Designing a minibinder for a bacterial nucleotidyl transferase domain

A helical phenylalanine, set between a proline and a second phenylalanine, marks the binding site on this target, a bacterial polymerase nucleotidyl transferase domain-containing protein. Acidic and basic side chains lie around it.

Target sequence: MICSNYNKNQKRKLIGQVVDQIAAGFRPQKIILFGSYAYGKVNDDSDVDLLVVMESKKRPPARAVEVSKAIQYYPFAMDIMVRTPDEIRKRLRLKDPFFIEVIEKGKVLYEQ

Starting binder, 63 residues: SKLKEIMKALADEFRADGADPLADVLERVIADIDDGDEEGMRIYMKRYLRYYNELRQRRRRRQ

Here is the predicted structure of the unmutated complex.
């Protein structure tokens, strides 16, 4: 068991490595960090929240599983949401405050 | 699904407390969510509960 006592900068470097693995495997349009690590208060129980924007013909649960399998094990919890650009546009037209917040406050970690 | 039922109950609670715009959006989102997307629904529930709690706190301050 390796040190679970990562500081904020070390966690951000590891998040960058996860983003690079996803980008290499799937070539998404964007990967956006949201939630506590982007604009909230981080504590020991905080999840790393990623929105992966890419085209897919699969249903959302299958996308999340596929992307998760491409990532090496990391010592923090991750929530991975995979949506197509069309799906995001639809939610913005519905005025979904969740996607508005992610787009306006999220940190773009990868972009084609 | 059980998570969609919980989300519908949350929308009803928003509406009962006078947060109709938030309830309306949540109901539209529920109709759009894939029934098998349990992780997505949990993320939504977490965020919508936070939005609701913020609204309740603002209303208490006006009293």
């Amino acid at each position: 068991m390796i040190c679970s006592n990562y500081n904020k900068n070390q966690k951000r470097k590891l998040i960058g490595q996860v983003v690079d693995q996803i980008a290499a495997g799937f070539r998404p349009q964007k990967i956006i960090l949201f939630g506590s690590y982007a604009y909230g208060k981080v504590n020991d129980d905080s999840d790393v929240d990623l929105l992966v924007v890419m085209e897919s013909k699969k249903r959302p649960p299958a996308r999340a599983v596929e992307v998760s399998k491409a990532i090496q094990y990391y010592p923090f919890a991750m929530d991975i949401m995979v949506r197509t650009p069309d799906e995001i546009r639809k939610r913005l037209r519905l005025k979904d405050p969740f996607f508005i917040e992610v787009i306006e406050k999220g940190k773009v970690l990868y972009e084609q | 699904s059980k998570l969609k039922e919980i989300m519908k109950a949350l929308a009803d609670e928003f509406r009962a407390d006078g947060a109709d715009p938030l309830a309306d959006v949540l109901e539209r989102v529920i109709a759009d969510i894939d029934d098998g997307d349990e992780e997505g629904m949990r993320i939504y529930m977490k965020r919508y509960l936070r939005y609701y709690n913020e609204l309740r706190q603002r209303r208490r301050r006006r009293q």

Every structure and binding outcome here comes from computation, not measurement. Each step mutates the incumbent, the best design so far, and is compared with it. Mutations always belong to the binder.

Step 1. Binder D32, in helix 2, forms salt bridges with target K90 and R91, while loop residue D37 pairs with target R83 and rests on P60 and P61. Do D32Y and D37T make this a better binder? Result: No, a far worse one is predicted, with no reliable pose. Removing two carboxylates from a basic patch is the likely cause, and the starting design stays.

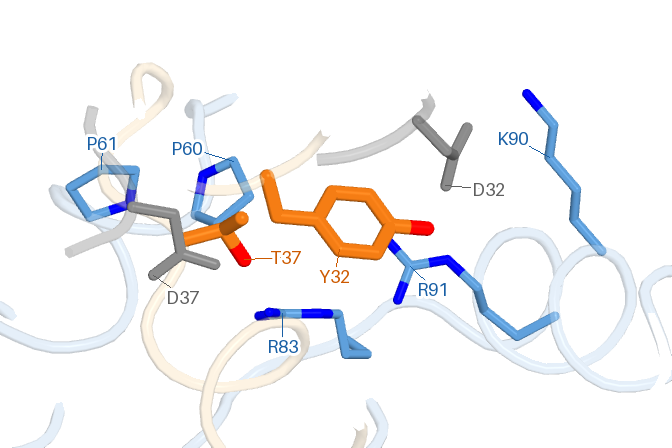
D32Y and D37T with target K90, R91 and R83; old side chains are gray, new ones orange and target residues blue. Only one of the repeated predictions is pictured each time, with dashes for its possible hydrogen bonds; some don't hold up in repeat predictions, and the text doesn't count them.

Step 2. Binder R28, in helix 2, hydrogen-bonds to the backbone of target L94, D37 pairs with target R83, and R50, in helix 3, has no lasting contact. How do R28L, D37A and R50F alter the interaction? Result: It is predicted to be greatly diminished, and the variant is dropped. No dependable pose emerges. Losing D37 again is suggestive, but its effect is not isolated.

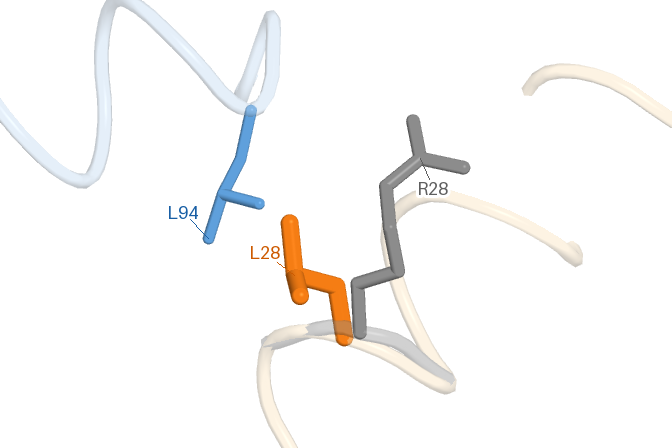
R28L with target L94.

Step 3. In helix 3, binder E39 sits near the like charge of target D79, and I43 packs against target F34, D79, M81 and F98. Is the E39M, I43L variant going to bind worse? Result: No, it is predicted to bind far better and becomes the incumbent. M39 lies against target D79, I80 and M81, and L43 against D79 and M81. Binder Y44 trades packing on target R91 for D96. Replacing charge repulsion with nonpolar contact plausibly helps, though I43L may contribute.

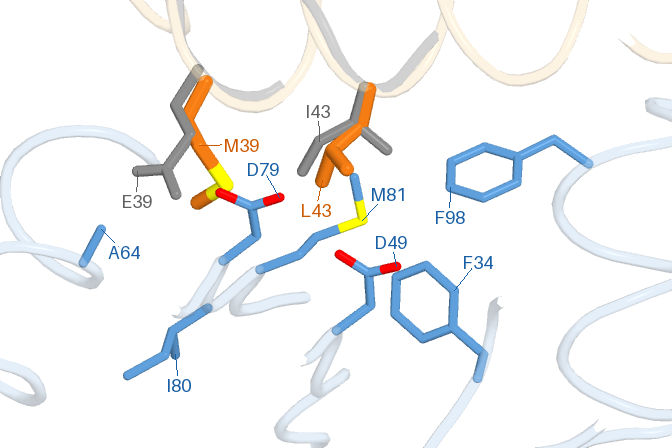
E39M and I43L with target F34, D79, I80, M81 and F98.

Step 4. Binder L22, in helix 2, grazes target P97, loop residue D35 has no stable contact, and L43 rests on target D79 and M81. What would you expect from L22F, D35E and L43R? Result: Expect much weaker binding, so the incumbent stays. The variant cannot be placed confidently. Arginine may be too long and charged for the largely nonpolar surface under position 43, despite the nearby aspartate.

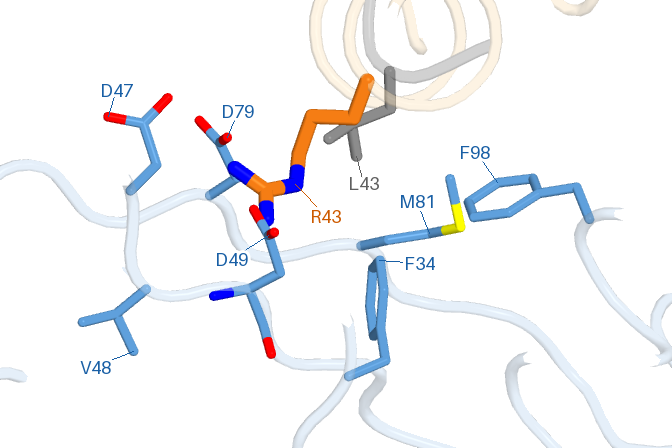
L43R with target F34, D79, M81 and F98.

Step 5. Binder R28 leans on target L94, and R42, in helix 3, has no regular partner. Do R28N and R42K improve the binder? Result: Yes, the prediction improves, and both carry forward. N28 hydrogen-bonds to target R91, binder Y44 loses its bond to that residue, and K42 makes no consistent contact. A neutral amide probably suits the neighbourhood of R91 better than another positive charge.

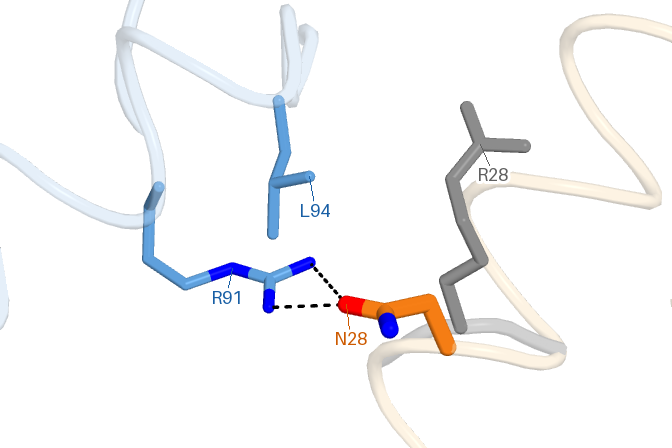
R28N with target R91 and L94.

Step 6. Binder L43 now touches target F34, D79, M81 and F98, while its neighbour Y44 hydrogen-bonds to target D96 and packs on F98 and F99. How do L43R and Y44H alter the interaction? Result: The modelled interaction is sharply diminished, and neither is kept. No credible pose is found. Making both side chains more polar probably spoils the hydrophobic centre of the interface.

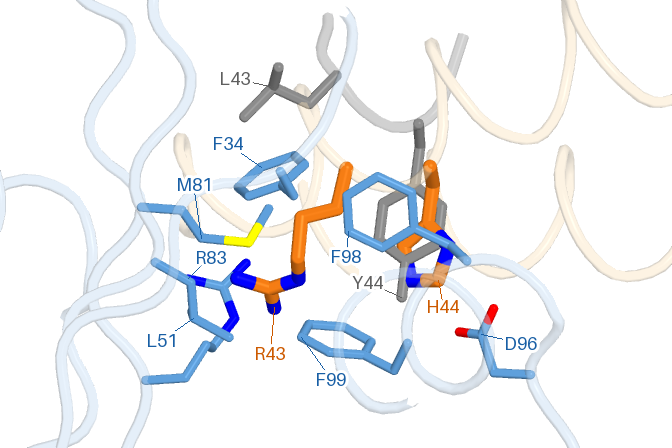
L43R and Y44H with target F34, M81, D96, F98 and F99.

Step 7. Binder L22 brushes target P97 and V25 touches D96, both from helix 2, while Y48, in helix 3, hydrogen-bonds to target D96 and covers P97. Is the L22A, V25L, Y48R variant going to bind worse? Result: Yes, far worse by prediction, so it is discarded. Its placement is uncertain. Losing an aromatic ring against the proline could matter, as could disturbed packing between the binder's helices.

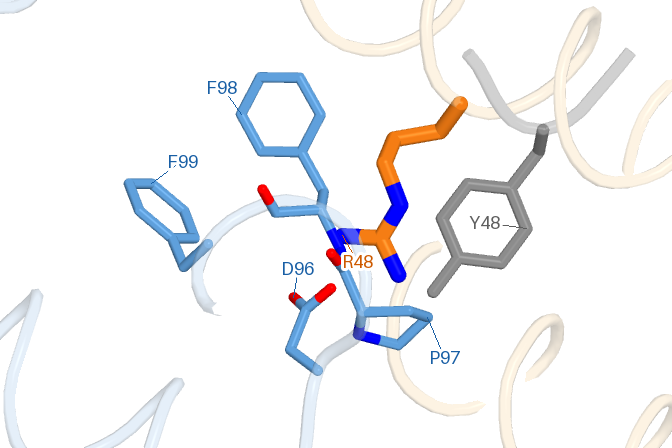
Y48R with target D96, P97 and F98.

Step 8. Binder R47, in helix 3, lies on target F98 and pairs with E101, whereas P21, in helix 2, and L49, in helix 3, have no lasting contacts. What would you expect from P21L, R47F and L49R? Result: Expect stronger binding; this is the new incumbent. F47 packs against target P97, F98 and E101, and binder R50 takes over the salt bridge to E101. L21 and R49 stay off the interface. The gain may come from adding ring packing while keeping a charge partner for E101.

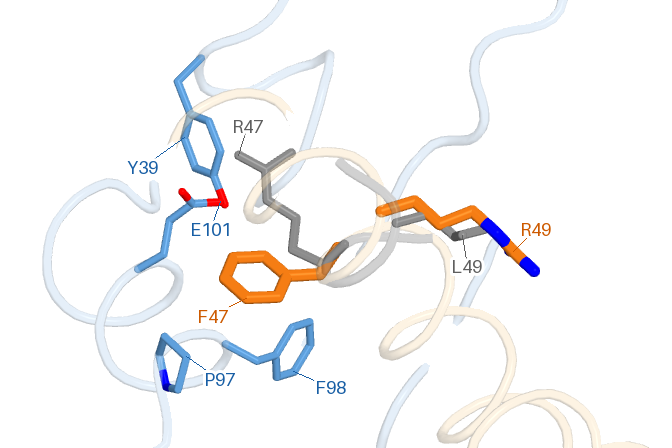
R47F and L49R with target P97, F98 and E101.

Step 9. Binder D32 pairs with target K90 and R91; in helix 3, M45 has no stable contact and Y51 rests on target P97. Do D32V, M45L and Y51K make a better binder? Result: No, a much worse one is predicted, and the incumbent stands. V32 only grazes target R83, L45 finds no partner, and K51 pairs with target E101. Binder D34 loses target R59 and P60. Valine cannot replace the salt bridges of D32, a likely source of the loss.

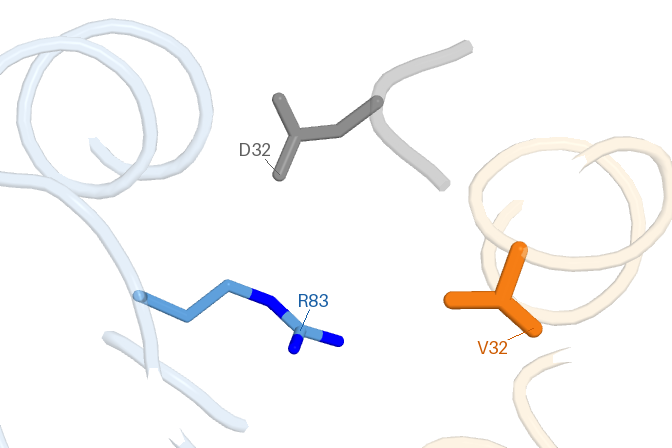
D32V with target R83.

Step 10. Binder V29, in helix 2, skims target R91 and D96, D37 contacts target P60 and R83, and M39 lies on target D79. How do V29R, D37W and M39F alter the interaction? Result: It is predicted to weaken greatly, and all three are dropped. No trustworthy pose results. Bulkier side chains may crowd the site, while losing an acid and adding an arginine probably suits the basic patch poorly.

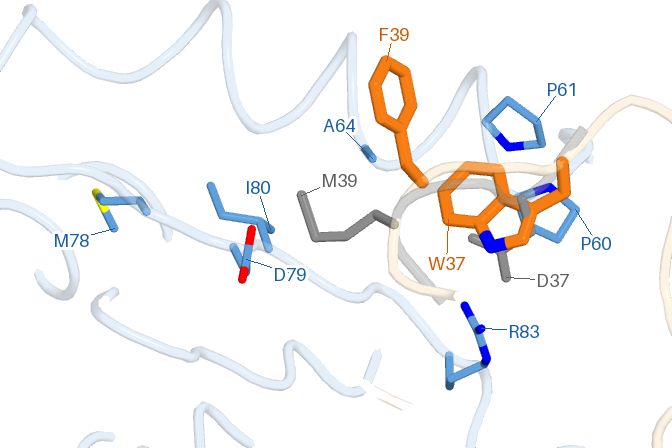
D37W and M39F with target P60, D79, I80 and R83.

Step 11. Binder K42 and R56, both in helix 3, make no consistent target contact. Is the K42R, R56K variant going to bind worse? Result: No, about equally in the prediction, so the incumbent remains. Both swaps preserve charge and neither gains a contact. This hints that R28N mattered more than R42K in step 5.

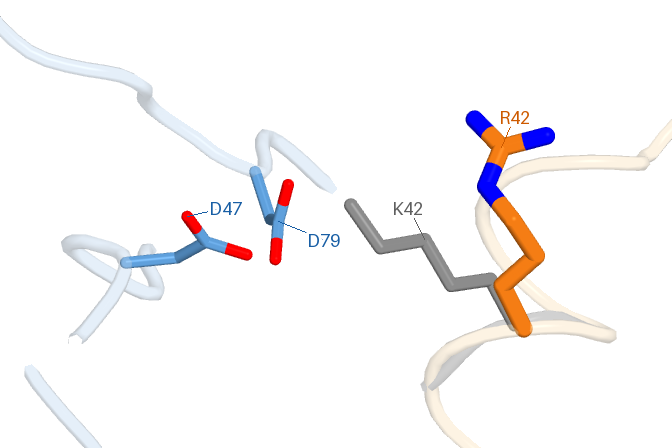
K42R with target D47 and D79.

Step 12. Binder I6, in helix 1, is off the interface, V25 lightly touches target R91 and K95 through P97, and Y51 rests on P97. What would you expect from I6E, V25T and Y51K? Result: Expect stronger binding, and all three carry forward. T25 packs on target P97, K51 pairs with target E101, and E6 has no partner, while binder Y48 loses its hydrogen bond to target D96. The added packing and charge pair may outweigh that loss. Y51K also appeared in step 9, so its companions probably caused that decline.

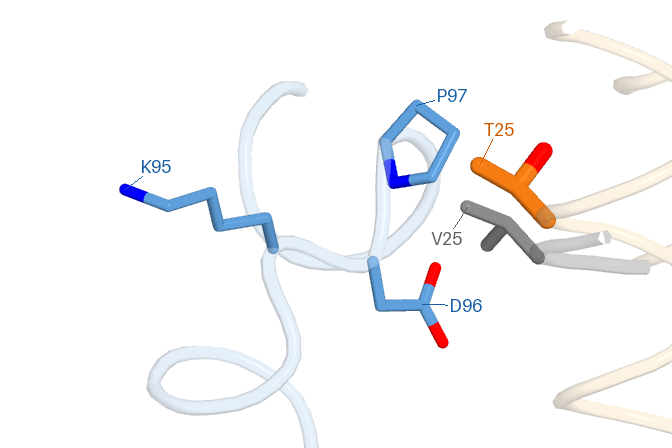
V25T with target K95, D96 and P97.

Step 13. Binder loop residue D34 contacts target R59 and P60, M39 lies on target D79, and Y44 engages target D96, F98 and F99. Do D34E, M39L and Y44L improve the binder? Result: No, predicted binding is far worse, and none is kept. E34 retains the salt bridge to R59 and L39 touches D79 and I80, but L44 holds only F98. Binder L43 loses target F34, and binder K46 its salt bridge to D79. Losing tyrosine's ring and hydroxyl is a plausible cause.

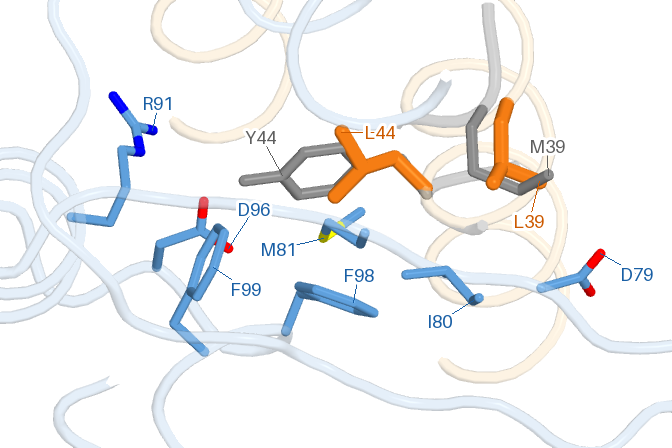
M39L and Y44L with target D79, I80, D96, F98 and F99.

Step 14. Binder loop residue I33 grazes target R83, and K42 now forms salt bridges with target D47 and D79. How do I33V and K42Y alter the interaction? Result: It is predicted to be essentially unaltered, so the incumbent stays. V33 has no regular contact and Y42 merely brushes the two aspartates. Those salt bridges apparently add little, perhaps because they are exposed to water.

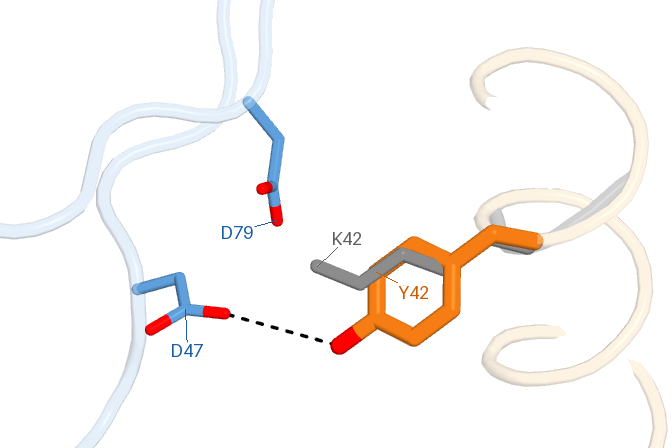
K42Y with target D47 and D79.

Step 15. Binder M39 lies on target D79, F47 covers target P97, F98 and E101, and R50 pairs with E101. Is the M39L, F47L, R50Y variant going to bind worse? Result: Yes, much worse in the model, and it is set aside. L39 adds target I80, but L47 misses P97 and Y50 scarcely reaches E101. Binder L43 and K46 lose the same contacts as in step 13, so M39L may unsettle its neighbours, on top of the lost ring and charge.

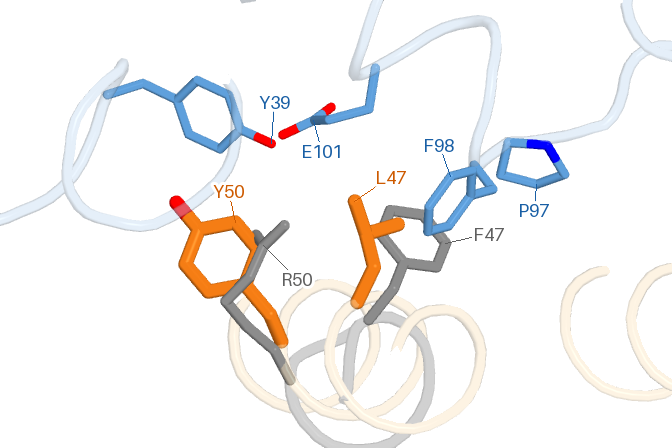
F47L and R50Y with target P97, F98 and E101.

Step 16. Binder Y44 hydrogen-bonds to target D96 and packs on F98 and F99, while F47 covers target P97, F98 and E101. What would you expect from Y44F and F47L? Result: Expect far weaker binding, leaving the incumbent in place. The pose shifts, with F44 moving onto target M81, R83 and F99, and L47 onto F34 and F98. Binder N28 and D37 lose their bonds to target R91 and R83. The hydroxyl at 44, the ring at 47, or both may hold the binder in register.

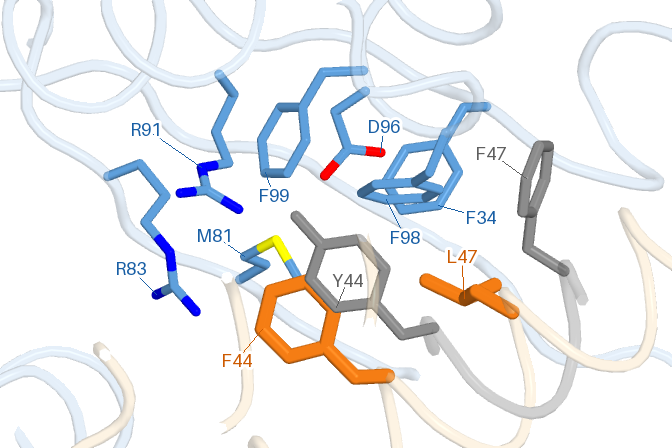
Y44F and F47L with target F34, M81, R83, D96, F98 and F99.

The best design is that of step 12, which accumulates the mutations of steps 3, 5, 8 and 12. It is predicted to bind far better than the starting design, with a confidently modelled interface.

Final binder: SKLKEEMKALADEFRADGADLLADTLENVIADIDDGDEMGMKLYMKFYRRKYNELRQRRRRRQ

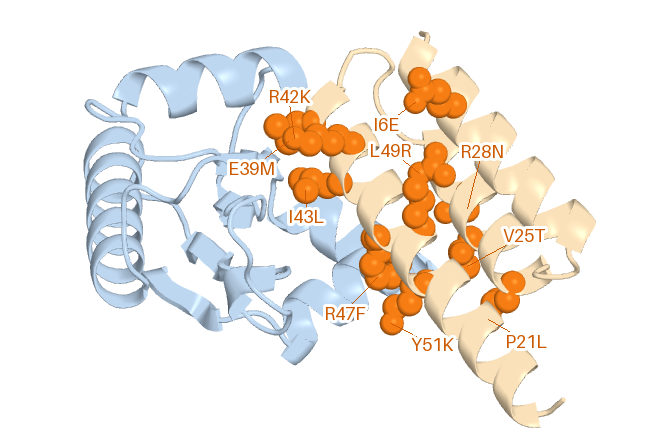
The final complex, with the target pale blue, the binder pale orange and side chains that differ from the start as orange spheres.

The predictions favor a nonpolar centre with matched charges around it, though grouped mutations leave individual contributions uncertain. In the centre, they favor binder M39 beside target D79, L43 on target F34, M81 and F98, Y44 bonding to target D96, and rings at 47 and 48 against target P97, which binder T25 also touches. Around it, they favor binder aspartates at 32, 34 and 37 facing target K90, R91, R59 and R83, a neutral N28 beside target R91, and binder R50 and K51 facing target E101. Binder position 42 appears tolerant. The modelled outcomes argue against an acid at binder position 39, arginine at 43, removing the charge at 32 or 37, and replacing M39, Y44 or F47 with leucine.